The starting design is a 118-residue nanobody with no reliably predicted placement on its target, the CTO1 family protein C17G9.12c from Schizosaccharomyces pombe.

Target sequence: MLYIVDFDETITTYDTIHLLAEAVNKPEEWSVISDKYWQEYLAWREALPHSTTLTSYLPLLGGSRYLEEASIKRIEKSQYFSGLSEGALDNIVQLITLRAGFVEFINALVPDLRVSKTIFHVLSVNWSARVIEQTLLHHTDLTADLLCVHANDFDFDTSTNTTNGRILARNASSLLMNSTDKVREFRRIVQTDAVSSPLNVVYIGDSPTDFGCLQISPISILMRSNQKYYDILSRFEDVQLVDISEFPVQKAVPGKKIIYTCSDWCAIQKAFLA

Starting nanobody: EVQLVESGGGLVQPGGSLRLSCAASGFTVSSNYMSWVRQAPGKGLEWIGRIYTSGSTSYNPSLKSLVTISRDNSKNTLYLQMNSLRAEDTATYYCARSQWYRTGKDYWGQGTTVTVSS

The predicted pose of the binder on its target:
Amino acid sequence: MLYIVDFDETITTYDTIHLLAEAVNKPEEWSVISDKYWQEYLAWREALPHSTTLTSYLPLLGGSRYLEEASIKRIEKSQYFSGLSEGALDNIVQLITLRAGFVEFINALVPDLRVSKTIFHVLSVNWSARVIEQTLLHHTDLTADLLCVHANDFDFDTSTNTTNGRILARNASSLLMNSTDKVREFRRIVQTDAVSSPLNVVYIGDSPTDFGCLQISPISILMRSNQKYYDILSRFEDVQLVDISEFPVQKAVPGKKIIYTCSDWCAIQKAFLA
Amino acid sequence: EVQLVESGGGLVQPGGSLRLSCAASGFTVSSNYMSWVRQAPGKGLEWIGRIYTSGSTSYNPSLKSLVTISRDNSKNTLYLQMNSLRAEDTATYYCARSQWYRTGKDYWGQGTTVTVSS
């Protein structure tokens, strides 16, 4: 089994990116940056046409690239994330809590990871692959050799051993900012591992940035972090939402993508590792 | 489950004041960036302001003399105080758990309608 898994609100209980901004602790400078993004996001959202299918919705989500790029450029130009130490980033790990059942699920998976019977990847639009890695290494039996994180990361100035204010891609061809970027990197992961092993692929995510990967993955799981995201998918004519307790469904409805749903990792473990 | 429920809307005379409430459940208001947004009839969405986890606030410059955002952490509730209301302040007012860096990760309430009638 090849697992490709979102981080924020899929593995974690809450979104963690705001903790990165708080570690800098310059709320007035951050408000200028974040309020501009929020205004651009509201304008973009107002202009979205109505969609009745996931297939037609996904290109609209891809249309957010210009505002996501503008946000990253503002962050870099302001140098907001310049001067963070590794220790400051590692302190954020102590503030992160994991969704129920994840630690048990991943620790049960470790024996198969060591012999390459299964493979585990994180695919995230988060800005710190370091925080993702340290969170997983701190809370689980994972070792660095068993974990691959595809996300953005802070770049370091080697002369000061602190962050230099840039946000770069890590284990990805370019920055991960939206659903389209996640699909690009999902396909790269599958091509690499499908060449090496005939593994079945599971994608697990919680939000619209995951919807592209949920459409194309052989096995797709929506972690129910927010009823709004469930409701969006439930209205699409080309989607069938099925509780993970019914895995595997023997017969899909023609023309509909099955996306399994759950609220925690205990349900995933019961369905896949029982 | 995340829920945001706005209340306190209604009819108010020009020059009047009104306090809107947003009751949150399924998450902690003080651990998130929270925003107020409004939409006048036939108009686009207009950002009003935000409260950060620290309790600091930021406002739309065109509105900052008219509005105050606050919260009560013991009640898990966000507030919008509006003063010196004008006819152009007639709108549906929403609270949101803001996603200031990701499309599609915001959560909004159902809204409460304020009508300022001369």

All structures and binding effects here are computed, and none is measured. Residues are numbered sequentially along each chain, not by an antibody scheme. Every mutation is in the binder, and each mutant is built from and compared with the baseline, the best design so far.

Q99M and K105S change two CDR3 residues that have no defined partners yet. Is this mutant worth making for tighter binding? Likely yes: it is predicted to bind far better and becomes the baseline. M99 rests against target D15, and the S105 backbone hydrogen-bonds to target Y229. The pair may help the loop settle, though neither mutation can be credited alone.

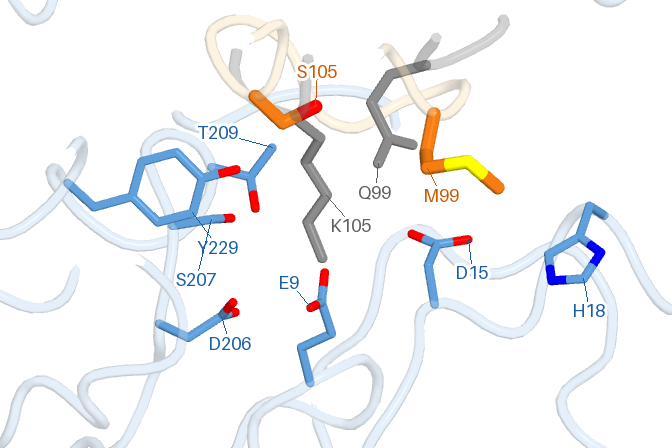
Q99M and K105S are shown with old side chains in gray, new ones in orange, and target residues, including D15 and Y229, in blue. Throughout, dashed lines are the polar contacts of just the one model drawn; the description keeps to bonds found in a majority of the models.

In CDR2, R50 hydrogen-bonds to target S34 and lies against W38. In CDR3, R102 forms salt bridges with target E9, D15 and D206 and a hydrogen bond with S207. Do R50L and R102Q improve on the baseline? No, predicted binding falls sharply. The mutant has no dependable pose. Leucine cannot make R50's hydrogen bond, and glutamine lacks the charge that suits the acidic cluster, so either could be responsible.

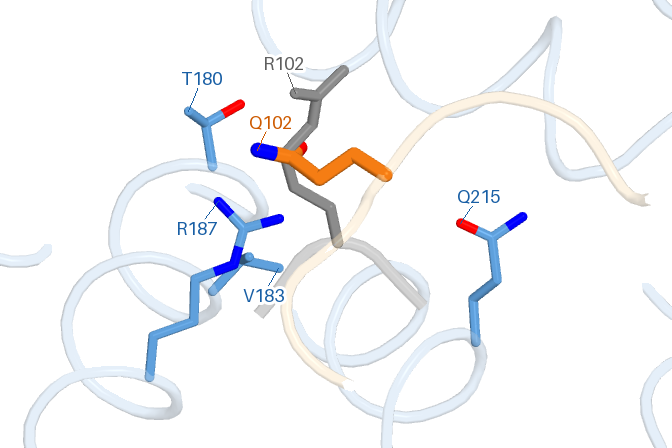
R102Q is shown with the old binder laid onto the new pose, near target T180, V183, R187 and Q215.

CDR2's S56 grazes target P27, while CDR3's S98 and M99 touch target W38 and D15, respectively. Is binding lower or higher after S56R, S98V and M99Q? It is predicted to be lower, so the baseline stays. R56 contacts target P27 and E28 and hydrogen-bonds to S31, V98 still meets target W38, and Q99 hydrogen-bonds to target E9. These reasonable-looking contacts do not explain the decline.

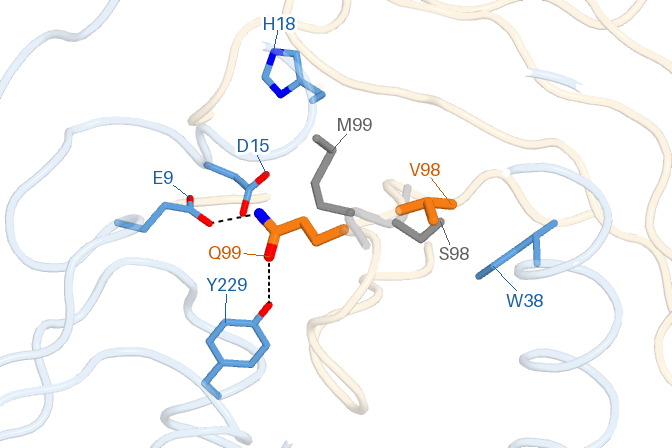
M99Q and S98V appear with target E9, D15 and W38.

CDR3's Y101 lies against target I17, I72, V125 and W127, while R102 engages the acidic cluster. Do Y101W and R102S make a weaker binder? Yes, modelled binding is weaker, and both are dropped. W101 hydrogen-bonds to target S71 and contacts I72, V125, W127 and M177, but S102 only brushes the target. Framework W47 also leaves target W38 and L42. The missing salt bridges plausibly contribute to the loss.

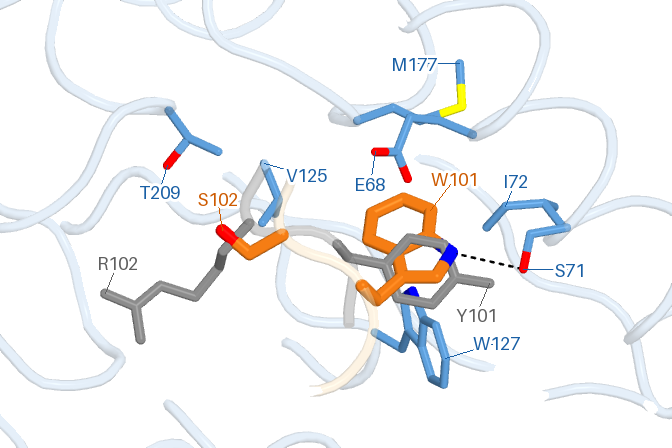
Y101W and R102S appear with target S71, I72, V125, W127 and M177.

S56R and R102Y replace the serine near target P27 and the arginine at the acidic cluster. Is this combination worth synthesizing? No, it is expected to bind worse. R56 again reaches target P27, E28 and S31, while Y102 leans on target T209. An uncharged ring probably makes a poor substitute for arginine among carboxylates, although its effect is not isolated.

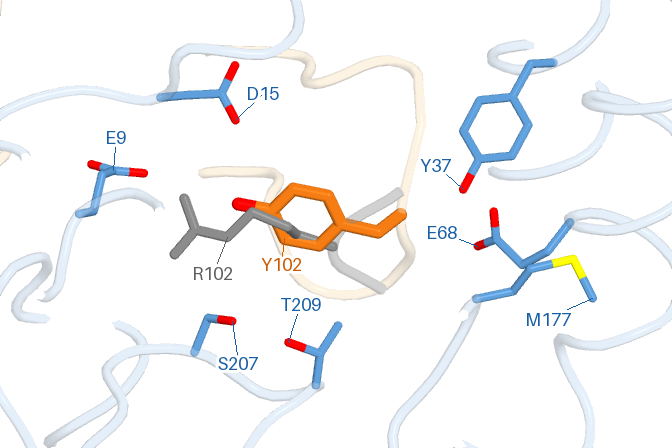
R102Y appears with target E9, D15, S207 and T209.

S56 skims target P27, Y101 sits on the hydrophobic patch around target W127, and the backbone of CDR3's G104 hydrogen-bonds to target Y41 and K228. Compared with the baseline, do S56R, Y101F and G104L improve binding? Yes, predicted binding improves, and this becomes the baseline. R56 forms a salt bridge with target E28 and a hydrogen bond with S31. F101 contacts target I17, Y37, S71 and W127. L104 keeps the backbone bond to target Y41 and nestles against W44, L48 and P208. The added nonpolar contact and charge pairing may outweigh binder T103's lost hydrogen bonds to target S64 and E68.

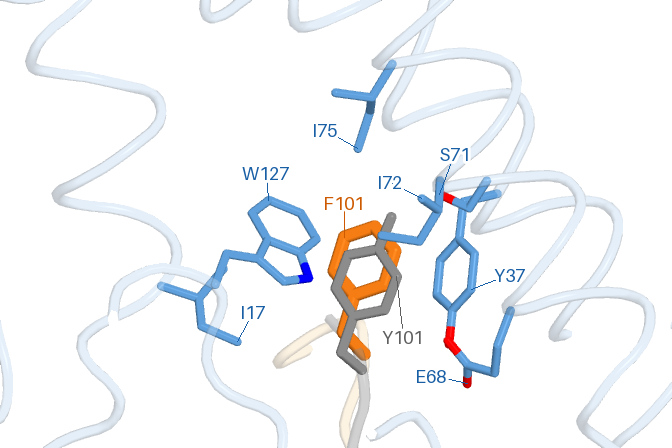
Y101F appears with target I17, Y37, S71 and W127.

T53 in CDR2 hydrogen-bonds to target E22. Does T53Y leave binding lower or higher? Far lower, by prediction, so threonine stays. Y53 touches target E22 without the hydrogen bond. Binder R50 loses target W38, and binder Y52 loses target S31 and S34. The bulky ring seems both to remove a useful bond and to displace its CDR2 neighbors.

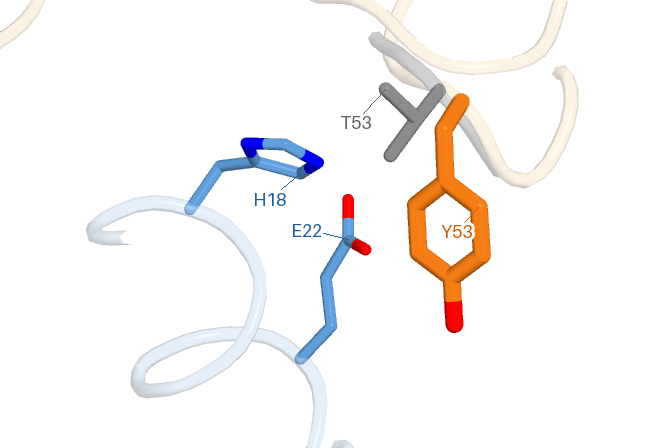
T53Y appears with target H18 and E22.

S98 touches target W38, R102 pairs with the acidic cluster, and L104 covers target W44, L48 and P208. Do S98D, R102F and L104G weaken the binder? Yes, computed binding is much weaker, and the baseline holds. D98 remains against target W38, F102 lies on target Y37, W38 and Y41, and G104 makes a backbone hydrogen bond to target Y229. Giving up the arginine and leucine contacts while placing a charge against an aromatic ring may be too costly in combination.

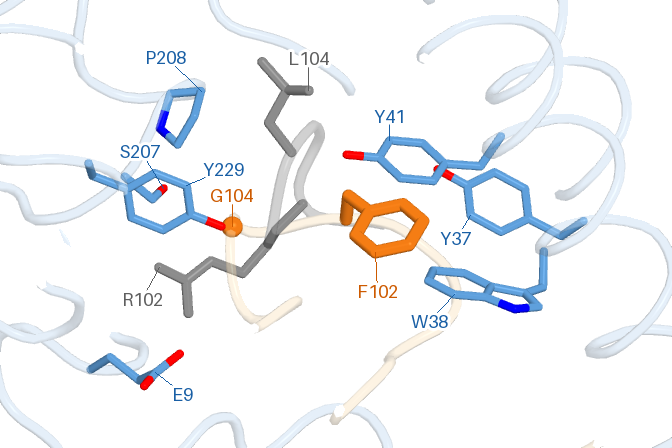
R102F and L104G appear with target Y37, W38, Y41 and Y229.

In CDR3, W100 contacts target W30, S34, Y37 and W127, F101 contacts target I17, Y37, S71 and W127, and S105 scarcely reaches target Y41 and Y229. Is a mutant with W100I, F101W and S105K worth making? Probably not, since predicted binding is about the same, and it is set aside. I100 and W101 both meet target I17 and W127. K105 forms salt bridges with target E9, D15 and D206, while R102 loses its bond to target S207. The lysine may add little at a site arginine already serves.

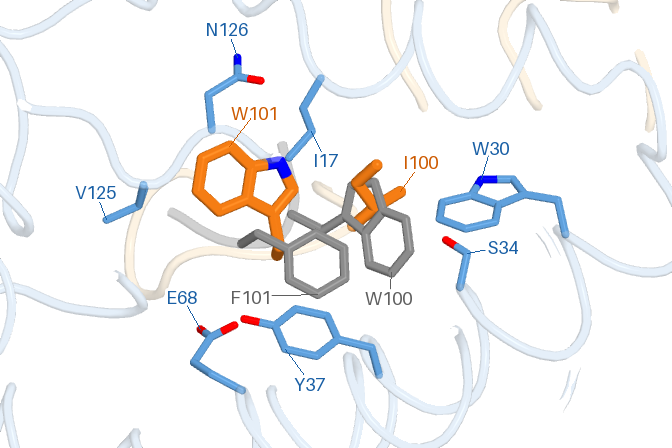
W100I and F101W appear with target I17, W30, Y37 and V125.

W100 and F101 thus still share target Y37 and W127. Do W100V and F101W improve on the baseline? Yes, modelled binding is better, and both are carried forward. V100 turns to target W38 and Y41, while W101 covers target I17, H18, W30 and W127. Binder R50 gains a salt bridge to target D35, and binder Q39 a hydrogen bond to target E46. A smaller residue at 100 may let its neighbor and the wider interface settle differently.

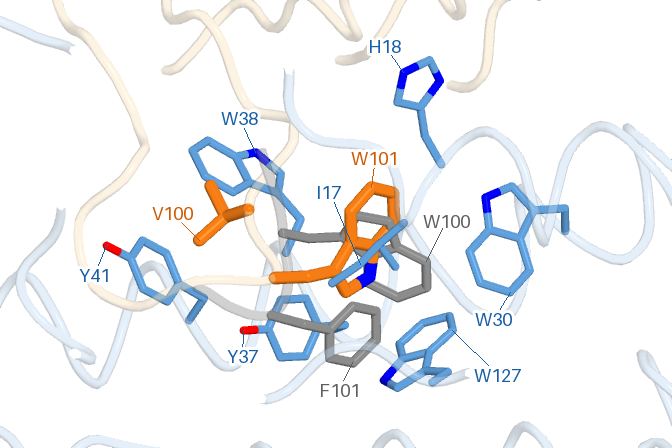
W100V and F101W appear with target I17, H18, W30, W38, Y41 and W127.

T53 hydrogen-bonds to target E22, and CDR3's Y107 rests on target N226 and K228. Is binding lower or higher with T53K and Y107R? It is predicted to be far lower, and neither is kept. No trustworthy pose remains. Lysine may be too long for threonine's place despite the nearby acid, and arginine may repel target K228, but the effects cannot be separated.

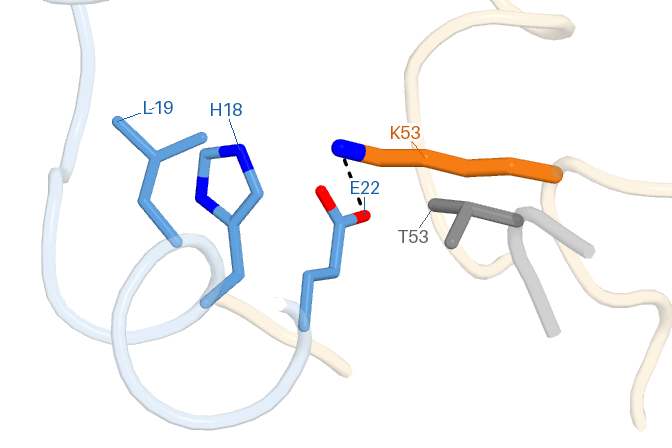
T53K appears with target H18, L19 and E22.

R102 bridges to the acidic cluster and touches target D8, V125 and T209, while L104 lies on target W44, L48 and P208. Do R102S and L104G make the binder weaker? No, predicted binding is essentially unchanged, and the baseline is retained. S102 hydrogen-bonds to the backbone of target M177, and G104 only grazes target E9 and D15. New contacts, such as binder Y33's hydrogen bond to target E22, may compensate. The arginine and leucine are evidently not indispensable in this version of the loop.

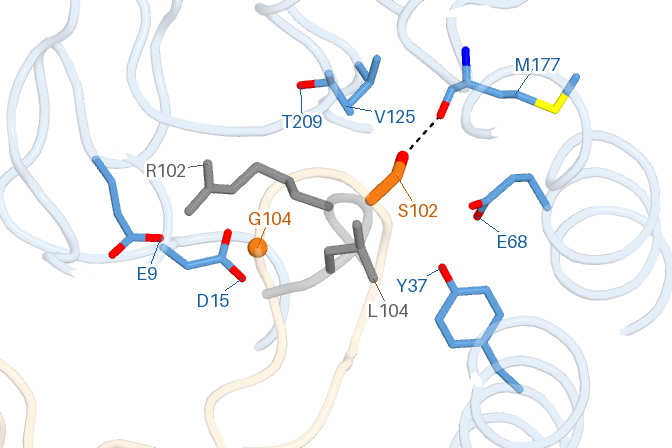
R102S and L104G appear with target E9, D15 and M177.

CDR1's S30 has no lasting target contact, whereas R102 holds the acidic cluster. Are S30D and R102S worth synthesizing for tighter binding? Probably not: computed binding is on a par, so the baseline stays. D30 also lacks a steady partner. S102 hydrogen-bonds to target Y37, E68 and the M177 backbone. These bonds may offset the lost salt bridges, an alternative serine did not find in the earlier mutant pairing it with Y101W.

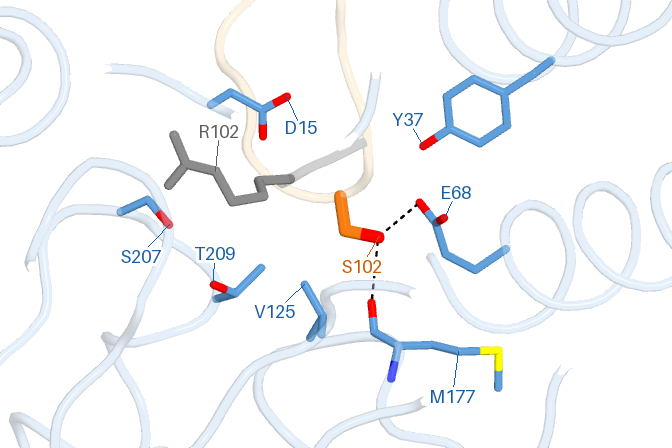
R102S appears with target Y37, E68 and M177.

W101 spreads across target I17, H18, W30 and W127. Does W101S improve binding over the baseline? Yes, slightly, according to the prediction, and it becomes the baseline. S101 still touches target I17 and W127 and adds a hydrogen bond to E68. Binder V100 gains target H18, and binder Y33 hydrogen-bonds to target E22. Removing the ring may free room for contacts that just repay its loss.

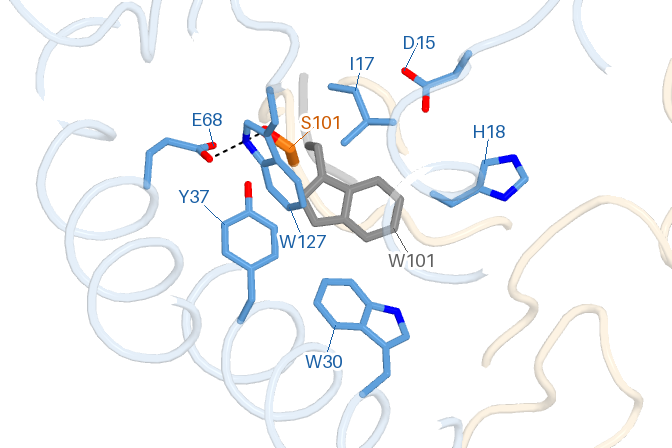
W101S appears with target I17, H18, W30, E68 and W127.

S58 in CDR2 hydrogen-bonds to target D35. Is binding lower or higher after S58N? Predicted binding is far lower, so serine stays. The mutant cannot be placed with confidence. Asparagine can also donate a hydrogen bond, so its greater size or different geometry is the likely problem.

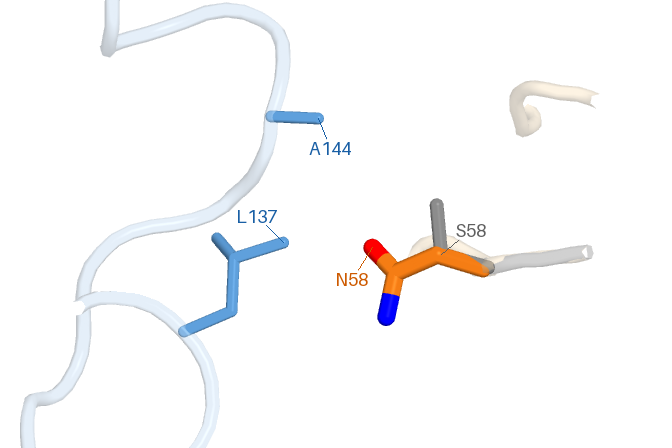
S58N is shown with the old binder laid onto the new pose, near target L137 and A144.

The best design overall carries S56R, Q99M, W100V, Y101S, G104L and K105S. It has a confidently modelled interface and is predicted to bind far better than the start.

Final sequence: EVQLVESGGGLVQPGGSLRLSCAASGFTVSSNYMSWVRQAPGKGLEWIGRIYTSGRTSYNPSLKSLVTISRDNSKNTLYLQMNSLRAEDTATYYCARSMVSRTLSDYWGQGTTVTVSS

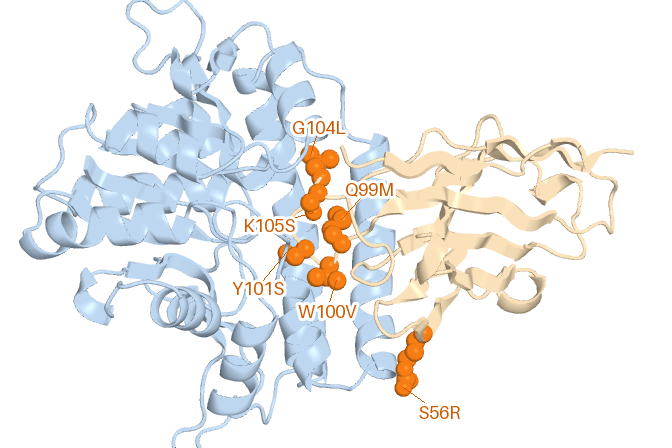
The final complex shows the target in pale blue, the binder in pale orange, and side chains that differ from the start as orange spheres.

The predictions favor small hydroxyl side chains in CDR2, with T53 facing target E22 and S58 facing target D35. This is the clearest evidence, because a single larger replacement at either position causes a steep predicted loss. Nearby, binder R50 pairs with target D35, while framework V37, W47 and W108 provide nonpolar cover for the target helix bearing W38 and L42, though these framework residues are never varied.

In CDR3, the favored combination puts nonpolar M99 on target W38 and Y41, compact V100 on target I17, H18 and W30, and L104 on target W44, L48 and P208. Binder D106 adds salt bridges to target R45 and K228. Position 101 accepts aromatic rings, but beside V100 serine has a slight edge over tryptophan. R102 suits target E9, D15 and D206, yet mutants with serine there hold level in the V100 and W101 background, even with glycine at 104.

The predictions argue against added bulk at 53 or 58, and against the combinations that put glutamine or an aromatic ring at 102. They also suggest caution over adding more positive charge at the acidic cluster, where the mutant carrying K105 shows no net gain.